# Nanobody recognition of a Nocardia Nif11 domain protein

The target was a Nif11 domain-containing protein from Nocardia, and the sequence used may represent one domain of it. The binding site was largely helical, with a hydrophobic patch bordered by charged side chains and polar loops.

Target sequence: MNKMDEILVKIANADDPEVRFELGRQALGWNMDPIVVQKAGQFTDEEMTALIEAAESERREREYGKALREWAEKARREGGYYPKERG

Starting nanobody: QVQLQESGGGLVQAGGSLRLSCAVSGSGIVINTVDWYRQAPGKQRELVASLASNGRTNYADSVKGRFTITRDNAKNTVYLQMNSLKPEDTAVYYCHAEVFFLSNRGDDYNYWGQGTQVTVSS

Both chains were numbered sequentially, without an antibody numbering scheme. All structures and effects came from computational assessment of the interface, and none was measured experimentally.

In the starting model, nanobody V30, F100 and L102 covered the patch formed by target L8, V36 and A40. Nanobody R71, R105 and D108 formed salt bridges with target D15, D5 and K39, respectively, while its S53, N54 and N73 hydrogen-bonded to the target backbone. Each design was built on and compared with the template, the best sequence up to that point.

## 1. Positions 31 and 100

Changing I to T at position 31 (CDR1) and F to L at position 100 (CDR3) was predicted to be strongly deleterious. No reliable complex emerged. Nanobody I31 had only grazed target A12, whereas F100 had covered target V36, K39 and A40, so losing the ring was the likelier cause.

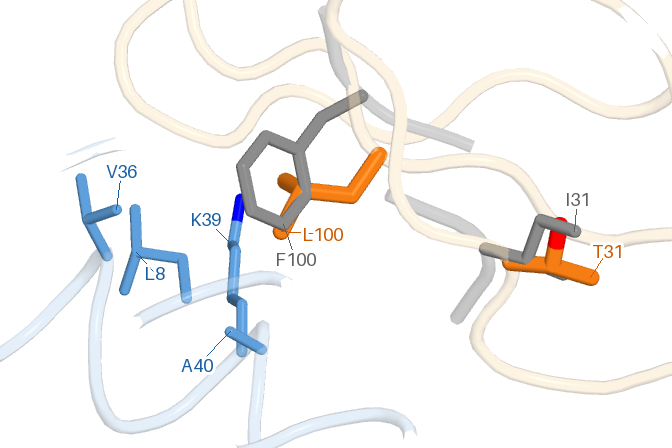
I to T at position 31 and F to L at position 100 (old side chains gray, new orange), with target L8, V36, K39 and A40 in blue. Only one of the repeated predictions is pictured each time, with dashes for its possible hydrogen bonds; some don't hold up in repeat predictions, and the text doesn't count them.

## 2. Positions 53 and 100

With S to G at position 53 (CDR2) and F to P at position 100, the design scored far below the template. Its placement was uncertain. Glycine removed the hydroxyl available to bond with the backbone of target A40, and proline replaced a broad hydrophobic face with a small, constraining ring.

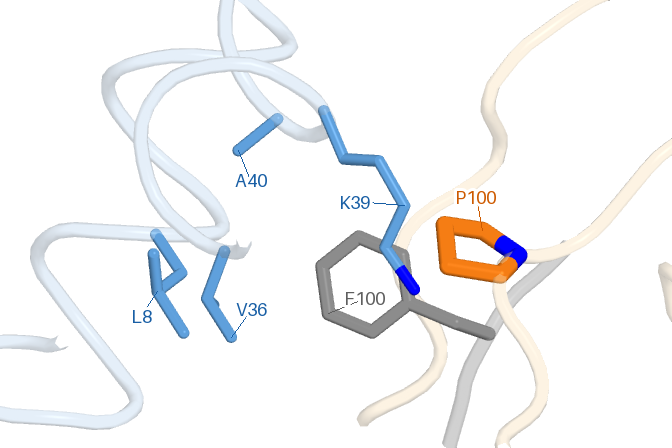
F to P at position 100, overlaid on the template pose, with target L8, V36, K39 and A40.

## 3. Positions 52 and 105

A to S at position 52 (CDR2) and R to K at position 105 (CDR3) were together predicted to be beneficial. Serine packed against target Q42, which alanine had scarcely reached. Lysine preserved arginine's salt bridge to target D5, packing on L8 and V36, and backbone hydrogen bond to K39. The closer contact with Q42 may have explained the gain, although neither change was isolated. This design became the template.

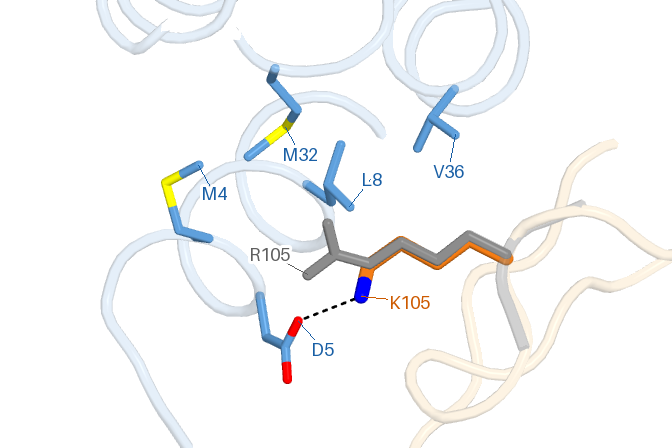
R to K at position 105, with target D5, L8 and V36.

## 4. Positions 53 and 100

The combination of S to T at position 53 and F to I at position 100 scored far below the template. No binding mode could be assigned. Threonine retained a hydroxyl but added a methyl group, possibly crowding target A12 and A40, while isoleucine offered the patch less surface than phenylalanine.

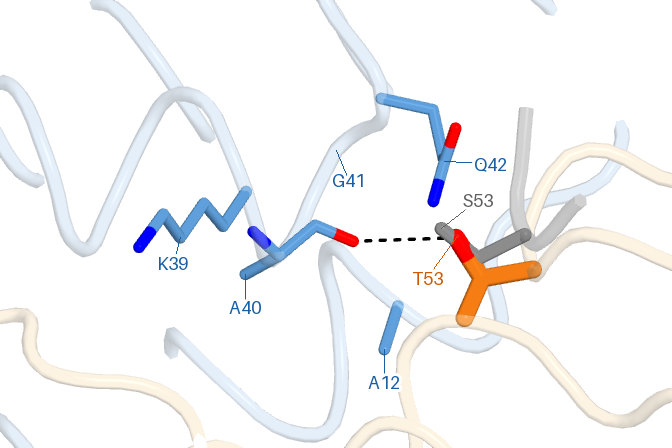
S to T at position 53, with target A12, A40 and G41.

## 5. Positions 106 and 107

Introducing G to Y at position 106 and D to N at position 107, both in CDR3, gave a design that scored above the template. Both original residues had merely brushed target K39, as N107 still did. Tyrosine, however, packed on target D33 and V36 and hydrogen-bonded to D33, its ring and hydroxyl suiting this mixed surface. These contacts probably outweighed the loss of packing between nanobody F100 and target V36. Both changes were carried forward.

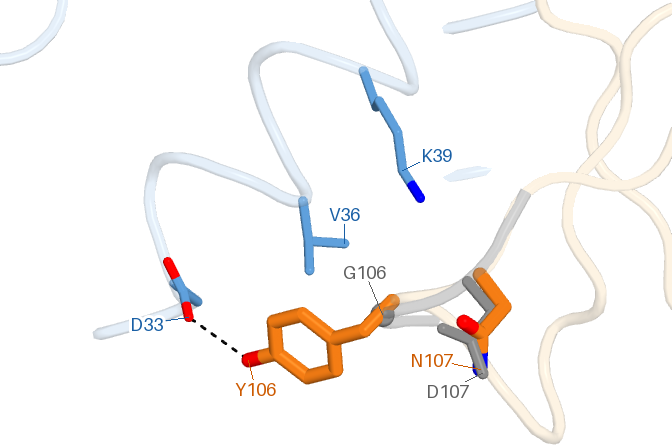
G to Y at position 106 and D to N at position 107, with target D33, V36 and K39.

## 6. Positions 105 and 108

K to E at position 105 with D to H at position 108 (CDR3) was predicted to be highly deleterious. The model found no dependable pose. Two salt bridges were probably sacrificed: glutamate brought a like charge toward target D5, and histidine lacked the negative charge that had paired with target K39.

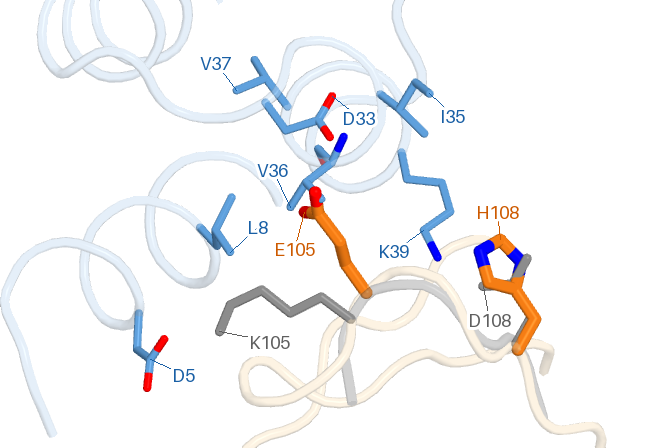
K to E at position 105 and D to H at position 108, overlaid on the template pose, with target D5 and K39.

## 7. Positions 30 and 32

In CDR1, V to I at position 30 and N to L at position 32 were jointly predicted to be neutral. Isoleucine kept valine's packing on target L8, V9 and A40 and added A12. Leucine packed on target K39, where asparagine had lightly touched K39 and Q42. The extra contacts brought no clear advantage, and the template was retained.

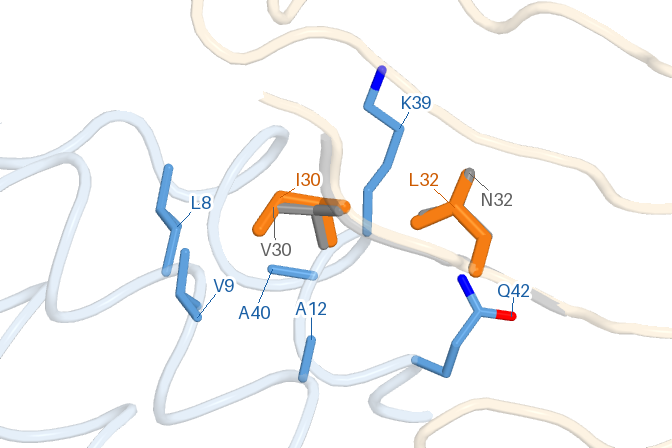
V to I at position 30 and N to L at position 32, with target L8, V9, A12, K39 and A40.

## 8. Position 32

The single change N to Y at position 32 scored above the template. Tyrosine turned glancing contacts with target K39 and Q42 into packing, plausibly because its ring could lie against both long side chains. Nanobody F100 also gained packing on target L8 and V36, and nanobody R71 bonded to the backbone of target A14, although nanobody N54 left target R20. This became the new template.

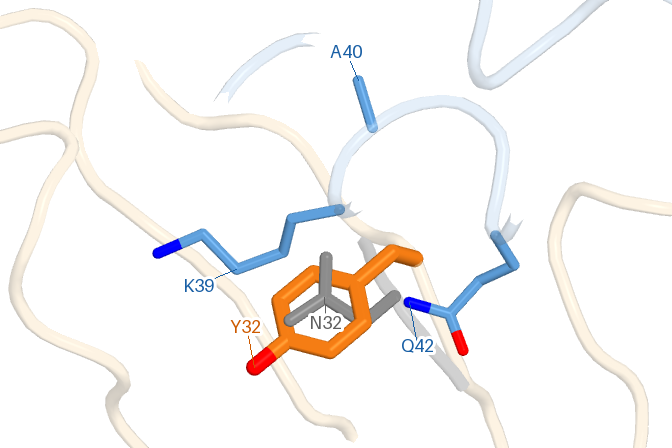
N to Y at position 32, with target K39, A40 and Q42.

## 9. Positions 32 and 54

A strongly deleterious effect was predicted for Y to W at position 32 with N to H at position 54 (CDR2). The complex could not be modelled confidently. Tryptophan may have been too wide beside target K39 and Q42, or histidine may have failed to reproduce asparagine's hydrogen bond to the Q42 backbone.

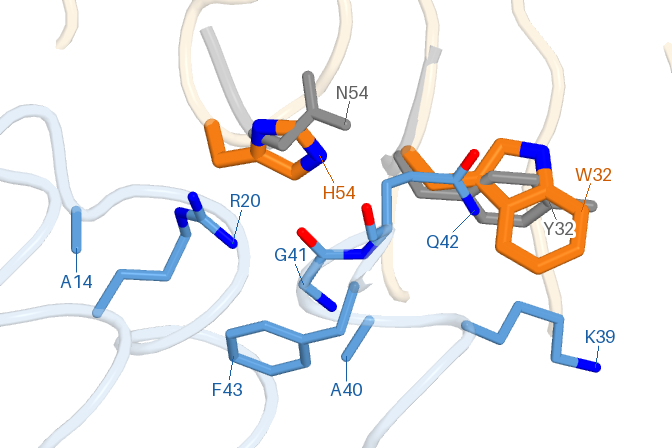
Y to W at position 32 and N to H at position 54, overlaid on the template pose, with target R20, K39 and Q42.

## 10. Positions 30 and 54

The design carrying V to Y at position 30 and N to G at position 54 scored well below the template. It had no trustworthy pose. A large ring probably fitted poorly among target L8, V9 and A40, and glycine had no side chain to engage target Q42.

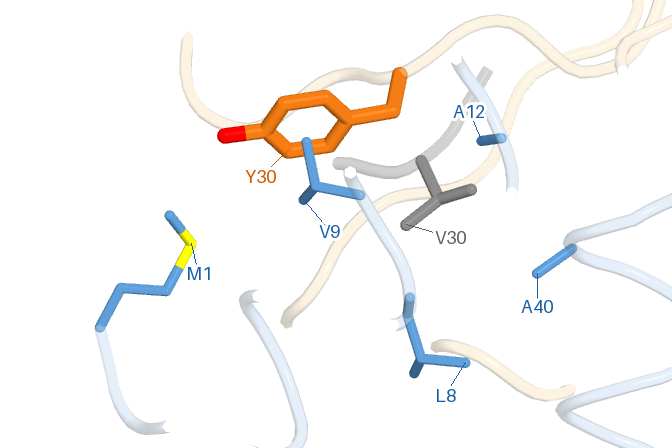
V to Y at position 30, with target L8, V9, A12 and A40.

## 11. Positions 100 and 107

F to W at position 100 and N to E at position 107 scored far below the template. Tryptophan kept target L8, K39 and A40 but lost V36, and glutamate, like asparagine, hardly reached K39. Although nanobody S53 gained a hydrogen bond to target R20, nanobody V30 lost all its packing, suggesting that the larger ring had displaced it.

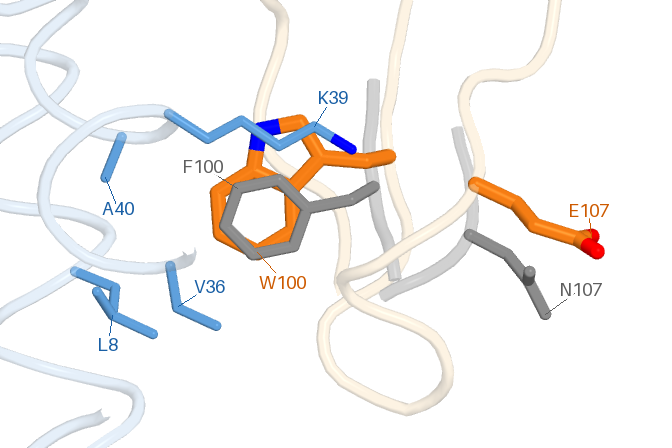
F to W at position 100 and N to E at position 107, with target L8, V36, K39 and A40.

## 12. Positions 53 and 56

Within CDR2, S to N at position 53 and R to Y at position 56 were predicted to be markedly deleterious. Asparagine kept serine's contacts and added hydrogen bonds to target R20, while tyrosine lost arginine's faint contact with target Q42 and T44. Nanobody S52, R71 and F100 lost contact with target Q42, A14 and L8, respectively, so the new bonds may have come at the cost of overall fit.

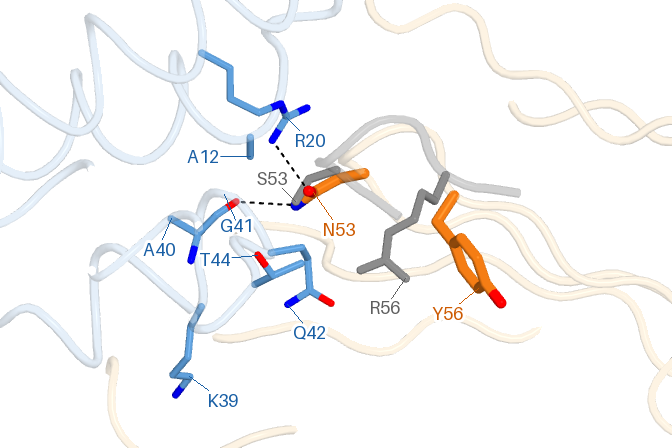
S to N at position 53 and R to Y at position 56, with target R20, A40, Q42 and T44.

## 13. Positions 30 and 32

V to M at position 30, combined with Y to N at position 32, scored far below the template. Methionine held target L8 and V9 but lost A40, and asparagine gave up the packing on K39 and Q42, undoing the change of design 8. Nanobody S53 also lost its hold on target A12 and A40, and nanobody R71 its bond to target A14.

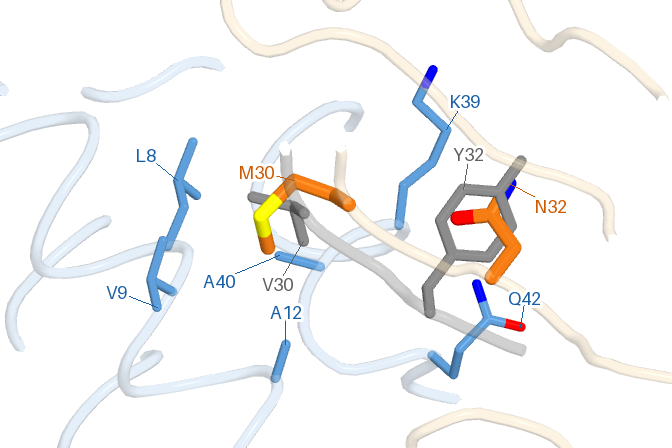
V to M at position 30 and Y to N at position 32, with target L8, V9, K39, A40 and Q42.

## 14. Positions 98 and 99

E to K at position 98 and V to L at position 99, both in CDR3, were predicted to be beneficial. Neither position contacted the target consistently, before or after. Nanobody S53 gained packing on target G41 and a backbone hydrogen bond to R20, suggesting an indirect effect, but the contacts did not reveal how it arose. Both changes entered the template.

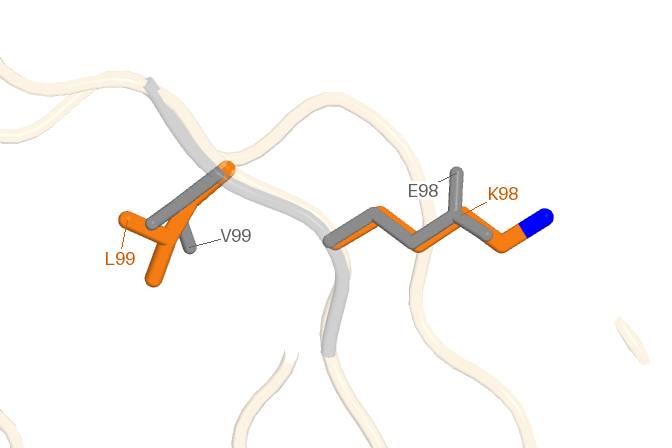
E to K at position 98 and V to L at position 99, with no target residue near enough to be drawn.

## 15. Positions 32 and 108

With Y to H at position 32 and D to W at position 108, the design scored far below the template. Histidine hydrogen-bonded to target Q42 but no longer packed on K39, while tryptophan packed on K39 without aspartate's salt bridge. Nanobody V30 also left the hydrophobic patch. New CDR2 contacts with target Q42 and R20 evidently did not compensate.

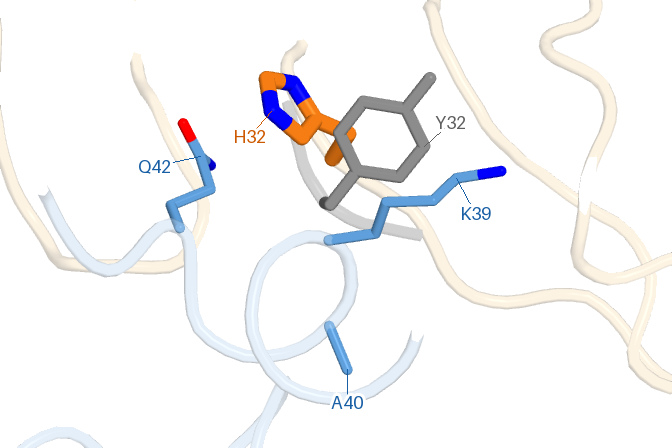
Y to H at position 32, with target K39, A40 and Q42.

## 16. Positions 54 and 100

Pairing N to E at position 54 with F to W at position 100 was predicted to be severely deleterious. Glutamate packed on target R20 but lost asparagine's hydrogen bonds to R20, G41 and Q42. As in design 11, tryptophan lost target V36 and nanobody V30 lost its packing, again consistent with an oversized ring.

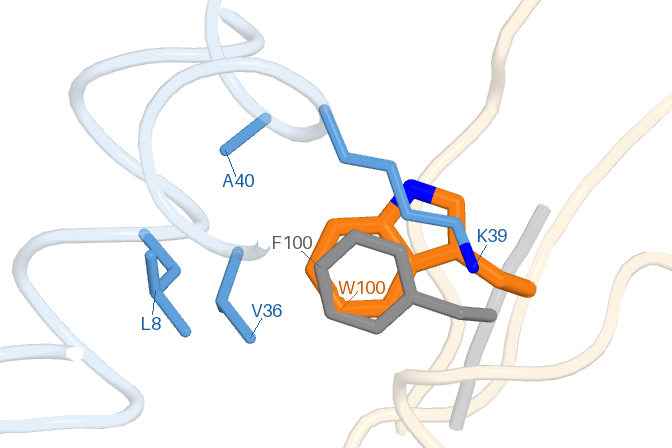
F to W at position 100, with target L8, V36, K39 and A40.

## 17. Positions 32 and 106

Y to W at position 32 and Y to I at position 106 scored far below the template. As in design 9, which also carried W32, no credible pose was obtained. Isoleucine could not have supplied tyrosine's hydrogen bond to target D33, so either change may have been responsible.

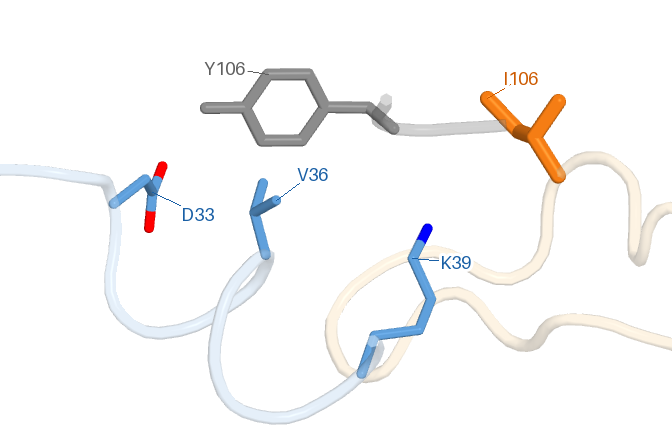
Y to I at position 106, overlaid on the template pose, with target D33, V36 and K39.

## 18. Position 30

V to L at position 30 alone was predicted to be strongly deleterious. The nanobody could no longer be placed with confidence. Since isoleucine had been tolerated in design 7, the surface at target L8, V9 and A40 appeared to favor a β-branched shape over hydrophobicity alone.

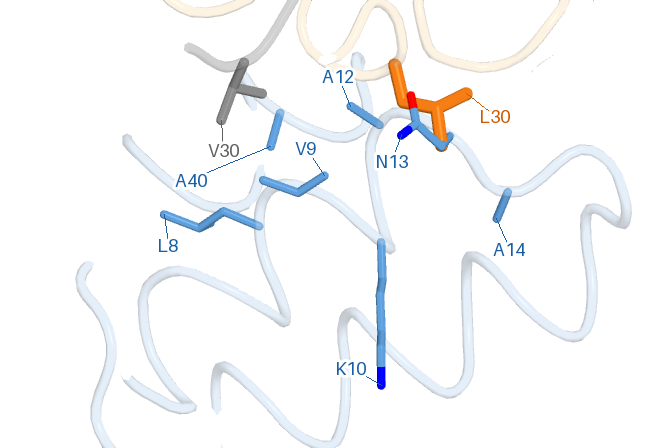
V to L at position 30, overlaid on the template pose, with target L8, V9, A12 and A40.

## The best design and the preferences of the target

Design 14 was the best overall, scoring far above the starting nanobody with a confidently predicted interface. It had accumulated Y32, S52, K98, L99, K105, Y106 and N107.

Final sequence: QVQLQESGGGLVQAGGSLRLSCAVSGSGIVIYTVDWYRQAPGKQRELVASLSSNGRTNYADSVKGRFTITRDNAKNTVYLQMNSLKPEDTAVYYCHAKLFFLSNKYNDYNYWGQGTQVTVSS

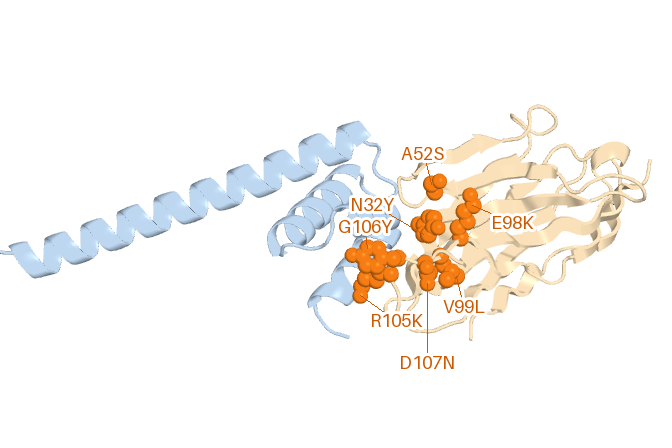
The final complex, with the target in pale blue, the nanobody in pale orange and side chains differing from the start as orange spheres.

The predictions favored a closely fitted hydrophobic center, with nanobody V30, F100 and L102 covering the patch around target L8. Around it, they favored nanobody Y32 against target K39 and Q42, Y106 against target D33 and V36, and small polar residues (S52, S53, N54) along target A40 to Q42. Charges were best kept complementary, with a basic residue at nanobody position 105 facing target D5 and aspartate at 108 facing target K39. Framework R71 and N73, never varied, held target A12 to D15.

The clearest change to avoid was leucine at nanobody position 30. Designs also scored far lower with methionine or tyrosine there, tryptophan or histidine at 32, loss of either CDR3 salt bridge, or any tested replacement of S53, N54 or F100, although these all came from paired changes. Overall, the predictions favored adding aromatic contacts at the rim while preserving the shape of the center.